User: How can a small protein grip a surface that mixes exposed aromatic rings and prolines with charges of both signs? The target is a thiol-disulfide isomerase/thioredoxin from Sphaerotilaceae, possibly one domain of it, and the binder is a 63-residue minibinder.

Target: MNRRSWIGLSAGVAVVAGGSGWWARQRAATPALQTAAPAAASASGSGAQAPWSLRFDRPEGGTLALADLRGRPLLINFWATWCPPCVKEMPLLDTFARTQAARGQAGWQVIGLAVDGPTPVREFLVKTPVGFPIGLAGFGGTELARQMGNTTGGLPYTVVLGADGQVLHRKLGETNLKELQEWVGAAGAGTTG

Starting binder: QHYYYYDNFGEEDQRYFMDYLRRLYERYRASGKGENALLGLSRQELEHLAIAAKRFINYLRRQ

Modelled complex:
């Protein structure tokens, strides 16, 4: 018995068959929107502007729009409920976010992007609430993380954008509060020389 | 009897999962080289996809 063949064949066949049928019905219902979506922005661009145009549903309702976060340093944490090291670090990210919020305009902004479905994320956040915004990037959030430098596709992944959108830091794997505070300190030391 | 990590997979989660599968299918089609389901996904990403697929299959069985 070949476990690799079993997993690949059964998952591939079921997913393609179900997805194709459902997708075809969606296309029939909204054909104009299907033709309008794919072409212009990603094909022509260098990719530099894509993150700021992104919008994510929030677990509690409403939208997290990255455009609203420009102009201040932004820490983005890619995580999932099925990722043990991700969930382990969520409370320390909350502590960091609170200390940064207390600094007002001088502090860093923090968001979490969940590579997960809405229901598991909501259940997790009931048990482990955080004060920083969460966006639902969905199961395709790994593609966004790759665009932001996550070449291995692993979680957790942390990226820090400066006020002008340049990448200041990136890390695959767990962070800790001391490390995050050092990143903040290094950014401040650079300005005063 | 019910050994699922994530019993609360519903229609909203299905829409997120189906959107991801649509994106993977479009990449596979556009590749032109007959690439398999590995569309640039790491071993960890494939494991994560399998978790989501298992949740979806279990949801379908409850329909």
């Amino acid at each position: 018995m070949n476990r690799r063949s079993w997993i690949g064949l059964s998952a591939g066949v079921a997913v393609v068959a179900g997805g194709s049928g459902w997708w075809a019905r969606q296309r029939a219902a909204t054909p104009a929107l299907q033709t309008a979506a794919p072409a212009a922005a990603s094909a022509s661009g260098s990719g530099a502007q894509a993150p700021w145009s992104l919008r994510f549903d929030r677990p509690e309702g409403g939208t997290l729009a990255l455009a609203d976060l420009r102009g201040r340093p932004l820490l983005i944490n890619f995580w999932a409920t099925w990722c043990p090291p991700c969930v382990k670090e969520m409370p320390l990210l909350d502590t960091f976010a609170r200390t940064q919020a207390a600094r007002g305009q001088a502090g860093w902004q923090v968001i979490g992007l969940a590579v997960d479905g809405p229901t598991p994320v909501r259940e997790f956040l009931v048990k482990t609430p955080v004060g920083f915004p969460i966006g639902l990037a969905g199961f395709g959030g790994t593609e966004l993380a790759r665009q932001m430098g996550n070449t291995t596709g692993g979680l957790p992944y942390t990226v820090v954008l400066g006020a002008d959108g340049q990448v200041l830091h990136r890390k695959l794997g767990e962070t800790n509060l001391k490390e995050l505070q050092e990143w903040v300190g290094a950014a401040g030391a650079g300005t005063t020389g | 009897q019910h050994y699922y990590y994530y019993d609360n997979f519903g229609e909203e989660d299905q829409r997120y999962f189906m959107d991801y599968l649509r994106r993977l299918y479009e990449r596979y089609r556009a590749s032109g080289k007959g690439e398999n389901a590995l569309l640039g996904l790491s071993r960890q990403e494939l494991e994560h996809l399998a978790i989501a697929a298992k949740r979806f299959i279990n949801y379908l069985r409850r329909q």

Advisor: It has to cover the nonpolar patches while giving nearby polar groups suitable partners. All structures and binding changes here are computed, not measured. Each mutant carries edits to the baseline, the best binder so far.

User: True or false: p.Glu12Arg + p.Phe17Tyr + p.Glu26Arg strengthens binding. Binder Glu12 rests on target Pro118 and pairs with target Arg122, binder Phe17 meets target Phe139, and binder Glu26 has no steady partner.

Advisor: False; predicted binding gets far weaker, with no reliable placement of the binder. Turning a salt bridge into two facing positive charges is a plausible cause, though the edits are not separated.

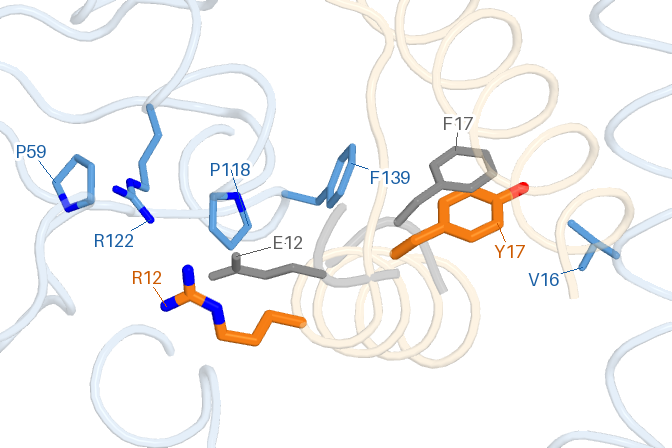
Edits p.Glu12Arg + p.Phe17Tyr near target Pro118, Arg122 and Phe139, with old side chains gray, new ones orange and target residues blue. Throughout, dashed lines are the polar contacts of just the one model drawn; the description keeps to bonds found in a majority of the models.

User: Real talk, is p.Glu26Asp + p.Arg27His + p.Leu41Phe bad news for binding? Binder Glu26 is free, Arg27 forms a salt bridge with target Glu143, and binder Leu41 grazes target Arg146.

Advisor: Yes, predicted binding suffers badly, and the arrangement is uncertain. Histidine is shorter than arginine and mostly neutral, so it probably cannot sustain that bridge.

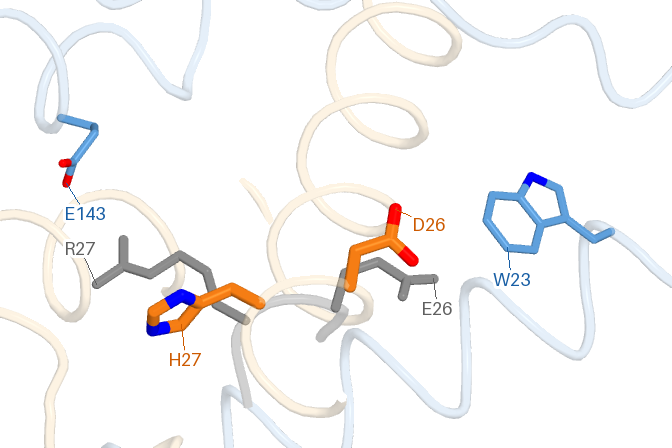
Edits p.Glu26Asp + p.Arg27His, with target Trp23 and Glu143.

User: Indicate whether p.Asn8Glu + p.Glu12Trp + p.Gly40Trp raises, lowers or preserves binding. Binder Asn8 hydrogen-bonds to target Glu123, binder Glu12 pairs with target Arg122, and the binder's Gly40 backbone hydrogen-bonds to target Arg146.

Advisor: It lowers predicted binding sharply, leaving no trustworthy model of the complex. Any edit could contribute: one sets acid against acid, one removes a charge pair, and one adds bulk to a loop.

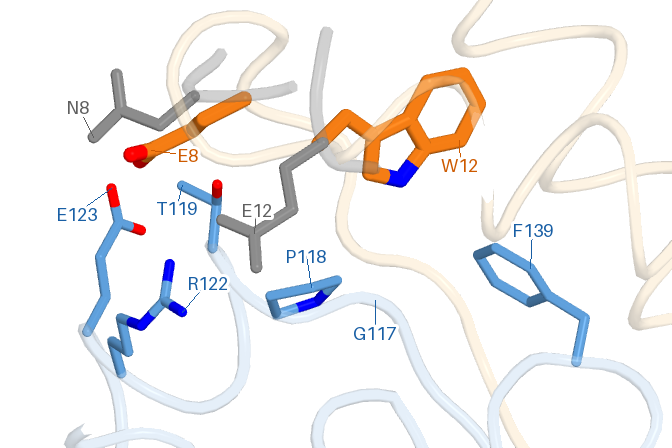
Edits p.Asn8Glu + p.Glu12Trp laid onto the baseline pose, near target Pro118, Arg122 and Glu123.

User: Imagine a binder differing from the baseline only by p.Tyr4Pro + p.Asn8Ser + p.His48Tyr. Its old Tyr4 has no steady contact, Asn8 bonds to target Glu123, and binder His48 leans on target Trp82. How would affinity compare?

Advisor: Predicted affinity is higher, and this becomes the baseline. The binder shifts, and its Tyr48 reaches target Val115 and Thr142 as well as Trp82. Binder Ser8 keeps the hydrogen bond and nestles against target Thr119 and Pro120, while binder Pro4 has no steady partner. The larger ring and compact serine may both fit better, but neither is tested alone.

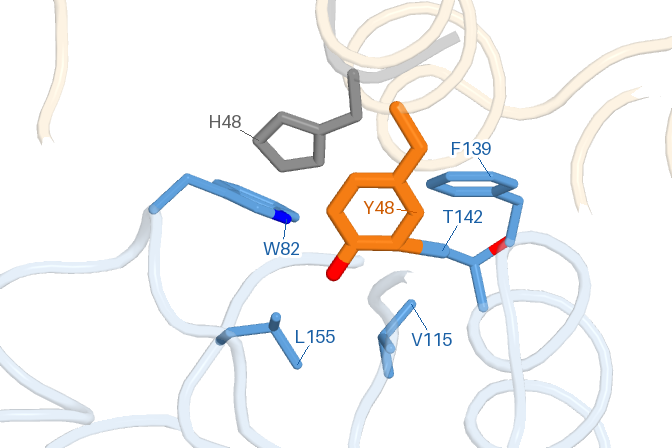
Edit p.His48Tyr among target Trp82, Val115, Phe139 and Thr142.

User: True or false: p.Asp13Glu + p.Tyr25His + p.Ser42Asp would boost affinity. Binder Asp13 touches target Pro118 and hydrogen-bonds to target Thr119 at both backbone and side chain. Binder Tyr25 meets target Trp23, and binder Ser42 brushes target Arg146.

Advisor: False; computed affinity drops steeply, with no dependable pose. Glutamate keeps aspartate's charge, but its extra carbon may spoil the hydrogen-bond geometry.

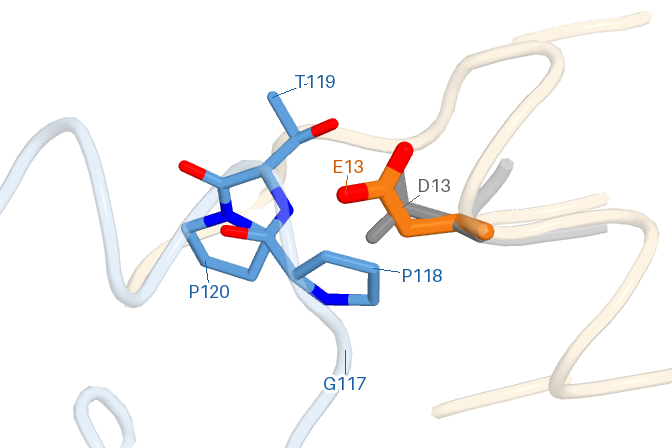
Edit p.Asp13Glu laid onto the baseline pose, beside target Pro118 and Thr119.

User: Suppose p.Glu26Ser + p.Arg27Gln + p.Glu45Asp were introduced. Binder Glu26 is free, Arg27 pairs with target Glu143, and binder Glu45 touches target Thr142 and pairs with target Arg146. What would happen?

Advisor: Binding is expected to weaken. In a shifted pose, binder Asp45 keeps its salt bridge and hydrogen-bonds to target Thr142, but binder Ser26 and Gln27 hold nothing. Binder Tyr16 also leaves target Gly138, and binder Tyr48 leaves target Val115. The missing charge pair and looser packing may explain the decline.

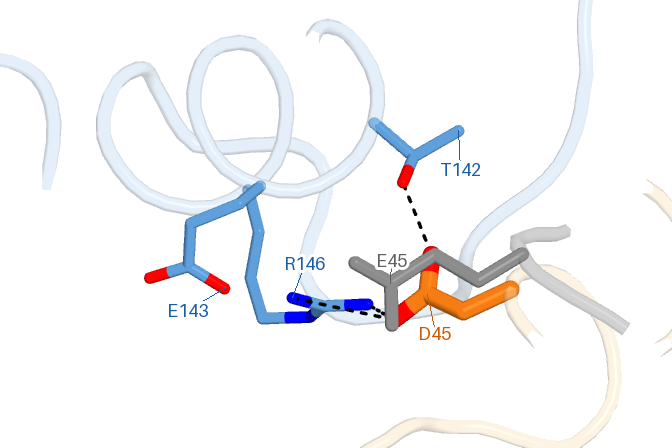
Edit p.Glu45Asp near target Thr142, Glu143 and Arg146.

User: True or false: p.Tyr16Ser + p.Leu21Phe + p.Ile51Leu strengthens binding. Binder Tyr16 hydrogen-bonds to target Asp57 and covers target Pro118, Leu136, Gly138 and Phe139. Binder Leu21 has no steady contact, and Ile51 lies against target Trp82.

Advisor: False; predicted binding gets much weaker, and the binder's position is unresolved. Serine keeps a hydroxyl but probably lacks the reach and surface to replace tyrosine.

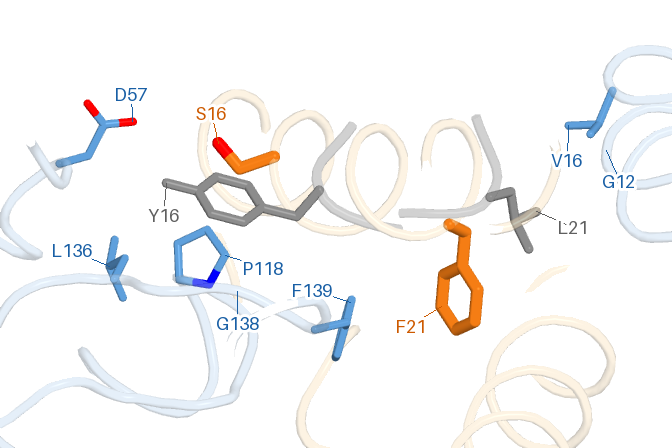
Edits p.Tyr16Ser + p.Leu21Phe laid onto the baseline pose, with target Val16, Asp57, Pro118 and Leu136.

User: Real talk, is p.Glu12Leu + p.Tyr16Asn + p.Glu45Lys bad news? Binder Glu12 and Glu45 pair with target Arg122 and Arg146, respectively, and binder Tyr16 covers the patch around target Leu136.

Advisor: Yes, modelled binding suffers heavily, and no convincing arrangement emerges. Both target arginines lose their acids and the patch loses its ring, so the blame may be shared.

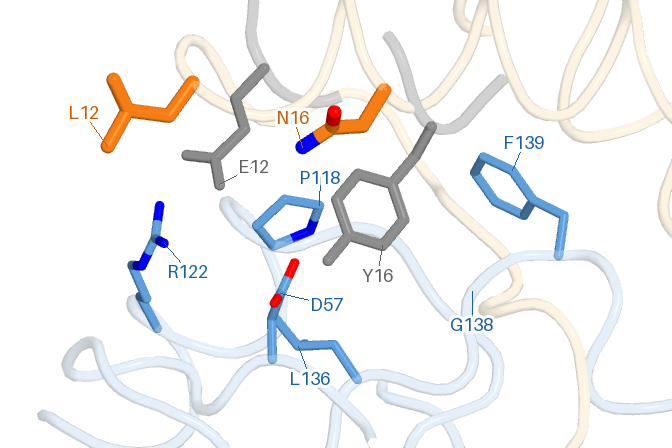
Edits p.Glu12Leu + p.Tyr16Asn laid onto the baseline pose, near target Asp57, Pro118, Arg122 and Leu136.

User: Indicate whether p.Tyr5His + p.Arg55Gln + p.Leu60Arg raises, lowers or preserves binding. Binder Tyr5 touches target Thr81, Glu123 and Phe124. Binder Arg55 pairs with target Asp116, hydrogen-bonds to target Thr81 and lies along target Pro120. Binder Leu60 is off the interface.

Advisor: It lowers predicted binding greatly. The pose moves, and binder His5 meets target Pro120 and hydrogen-bonds to target Glu123, but misses target Thr81 and Phe124. Binder Gln55 and Arg60 find no steady partners, though binder Arg22 gains target Trp23. Losing arginine's charge and reach at 55 looks costly.

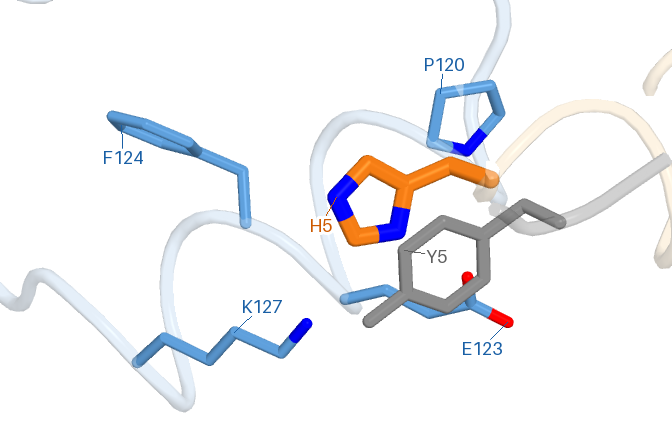
Edit p.Tyr5His, with the old binder laid onto the new pose, near target Pro120, Glu123 and Phe124.

User: Imagine only p.Ser8Pro + p.Tyr25Val + p.Glu26Arg added to the baseline. Binder Ser8 hydrogen-bonds to target Glu123, binder Tyr25 touches target Trp23, and binder Glu26 is free. How would affinity compare?

Advisor: Predicted affinity is lower. Binder Pro8 touches target Thr119, Pro120 and Glu123 but cannot donate a hydrogen bond, and binder Val25 and Arg26 make no steady contact. As the binder shifts, its Tyr3 gains target Val87, but its Tyr16 and Phe17 leave target Phe139 and its Tyr48 leaves target Val115. The lost bond and packing may both matter.

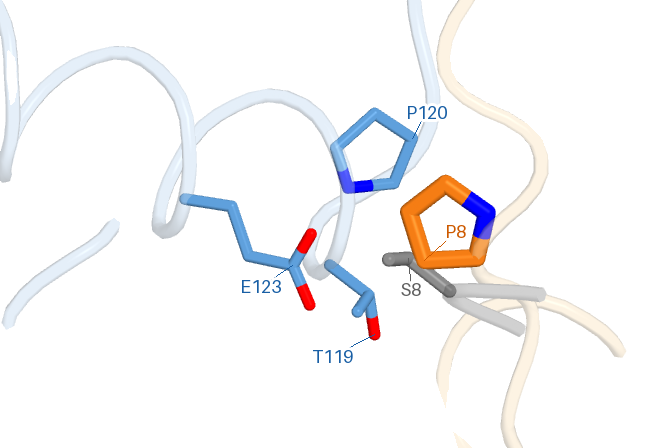
Edit p.Ser8Pro, with the old binder laid onto the new pose, beside target Thr119, Pro120 and Glu123.

User: True or false: p.Glu12Ala + p.Met18Glu + p.Gln63Asp would boost affinity. Of these binder residues, only Glu12 has steady contacts, with target Pro118 and Arg122.

Advisor: False; computed affinity falls a long way, with no credible pose. The lost salt bridge is the natural suspect, although the other edits could disturb the binder's fold.

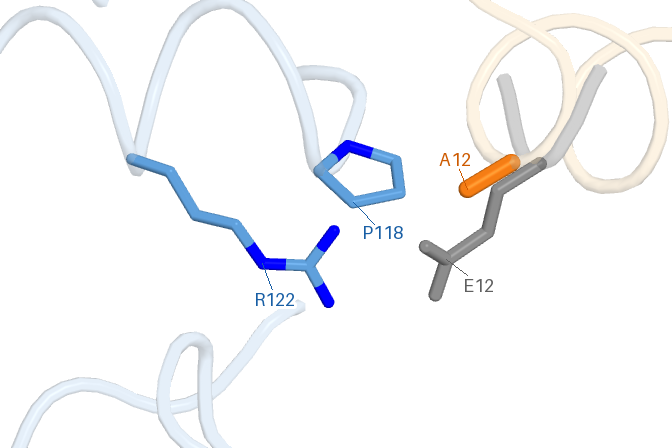
Edit p.Glu12Ala laid onto the baseline pose, beside target Pro118 and Arg122.

User: Suppose p.Ser8His + p.Tyr16Val + p.Arg29Val were introduced. Binder Ser8 bonds to target Glu123, binder Tyr16 spans target Asp57 and Leu136, and binder Arg29 skims target Thr30. What would happen?

Advisor: Binding is predicted to weaken severely, and the placement is unreliable. Valine is nonpolar but short and lacks a hydroxyl, so greasiness alone seems insufficient at binder position 16. Histidine may also crowd position 8.

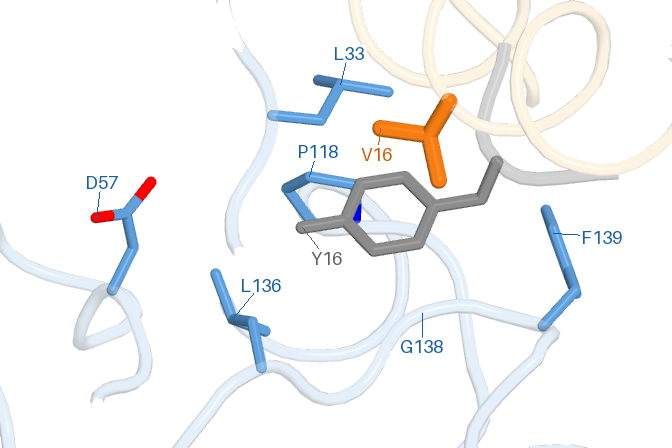
Edit p.Tyr16Val near target Asp57, Pro118, Leu136 and Phe139.

User: True or false: p.Glu12Arg + p.Glu26Lys + p.Ser42Ala strengthens binding. Binder Glu12 pairs with target Arg122, binder Glu26 is free, and Ser42 grazes target Arg146.

Advisor: False; predicted binding gets far weaker. In the shifted pose, binder Arg12 still touches target Pro118 and hydrogen-bonds to the target's Pro59 backbone, but sits close to the positive target Arg122. Binder Lys26 stays free, and Ala42 only brushes target Thr152 and Gly153. Since tryptophan, leucine and alanine at 12 also accompany large predicted losses, the missing acid is a likelier common cause than repulsion.

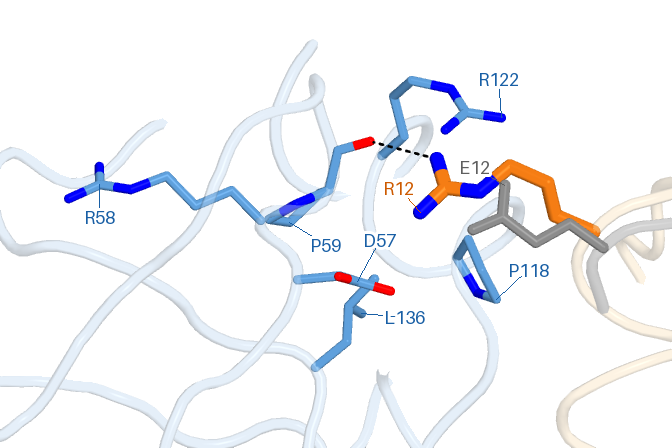
Edit p.Glu12Arg, with the old binder laid onto the new pose, near target Pro59, Pro118 and Arg122.

User: Real talk, is p.Tyr16Asn + p.Gln44His + p.Arg55Val bad news? Binder Tyr16 bonds to target Asp57, and binder Arg55 pairs with target Asp116. Binder Gln44 lies against target Thr142, Gly153 and Gly154, hydrogen-bonding to the backbone of the last.

Advisor: Yes, expected binding suffers greatly, with no settled pose. Each edit replaces a side chain that offers both packing and a polar bond, so none can be singled out.

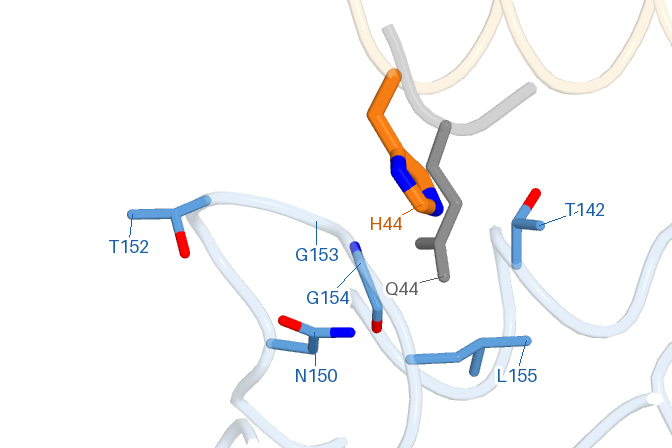
Edit p.Gln44His laid onto the baseline pose, near target Thr142, Gly153 and Gly154.

User: Indicate whether p.Tyr20Ala + p.Tyr25Asp + p.Tyr28Trp raises, lowers or preserves binding. Binder Tyr20 lies on target Phe139 and Gly140, binder Tyr25 touches target Trp23, and binder Tyr28 has no steady contact.

Advisor: It raises predicted binding greatly, making this the baseline. Binder Ala20 still touches target Phe139, while binder Asp25 and Trp28 have no steady partners. The pose shifts: binder Arg23 gains target Phe139 and Gly140, binder Pro4 gains target Trp82, and binder Tyr16, Phe17 and Ala52 leave target Phe139. Removing the ring at 20 may let the binder settle differently around that phenylalanine, though no mutant isolates this edit.

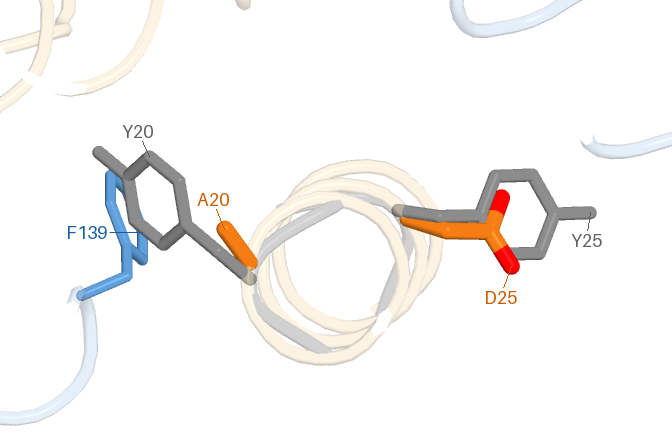
Edits p.Tyr20Ala + p.Tyr25Asp, with the old binder laid onto the new pose, and target Phe139.

User: Imagine only p.Tyr5Trp + p.Leu21Gly + p.Tyr48Phe added to the baseline. Binder Tyr5 touches target Thr81, Pro120, Glu123 and Phe124, and binder Leu21 is free. Binder Tyr48 meets target Trp82, Val115, Asp116, Gly138 and Phe139, hydrogen-bonding to the Phe139 backbone. How would affinity compare?

Advisor: Predicted affinity is lower. Binder Phe48 loses the hydrogen bond and target Trp82, binder Trp5 keeps only target Glu123, and binder Gly21 grazes target Val16 and Ser20. With the shift, binder Tyr3, Pro4 and Ser8 lose target Pro84, Trp82 and Thr119, respectively. The missing hydroxyl, a poorly fitting tryptophan and a helix loosened by glycine could each contribute.

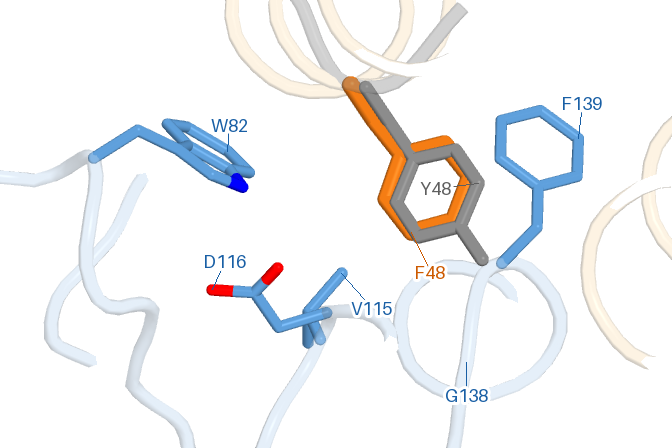
Edit p.Tyr48Phe, with the old binder laid onto the new pose, among target Trp82, Val115 and Phe139.

User: Which design comes out best, and what does this target want?

Advisor: The best carries p.Tyr4Pro + p.Asn8Ser + p.His48Tyr + p.Tyr20Ala + p.Tyr25Asp + p.Tyr28Trp. It is predicted to bind far better than the start, with a confidently modelled interface.

Final binder: QHYPYYDSFGEEDQRYFMDALRRLDERWRASGKGENALLGLSRQELEYLAIAAKRFINYLRRQ

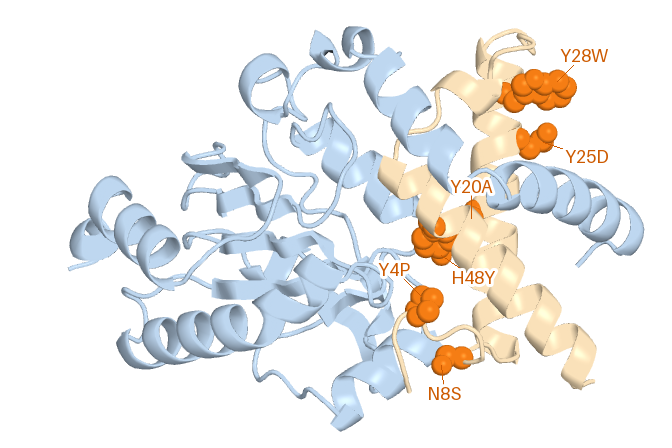
The whole final complex, with the target pale blue, the binder pale orange and side chains that differ from the start as orange spheres.

Because the edits come in groups, each preference is an inference. The predictions favor tyrosines at binder positions 5, 16 and 48, covering the patches around target Phe124, Leu136 and Val115, with the latter two also hydrogen-bonding. They favor matched charges: binder Glu12 and Glu45 opposite target Arg122 and Arg146, and binder Arg27 and Arg55 opposite target Glu143 and Asp116.

Short polar side chains suit binder positions 8 and 13, with serine facing target Glu123 and aspartate facing target Thr119. Target Phe139 appears best surrounded by a small binder Ala20 together with binder Arg23, Leu24, Tyr48 and Leu49. The predictions argue against removing or reversing the paired charges, shrinking binder Tyr16, or assuming that a similar side chain will preserve a closely fitted hydrogen bond.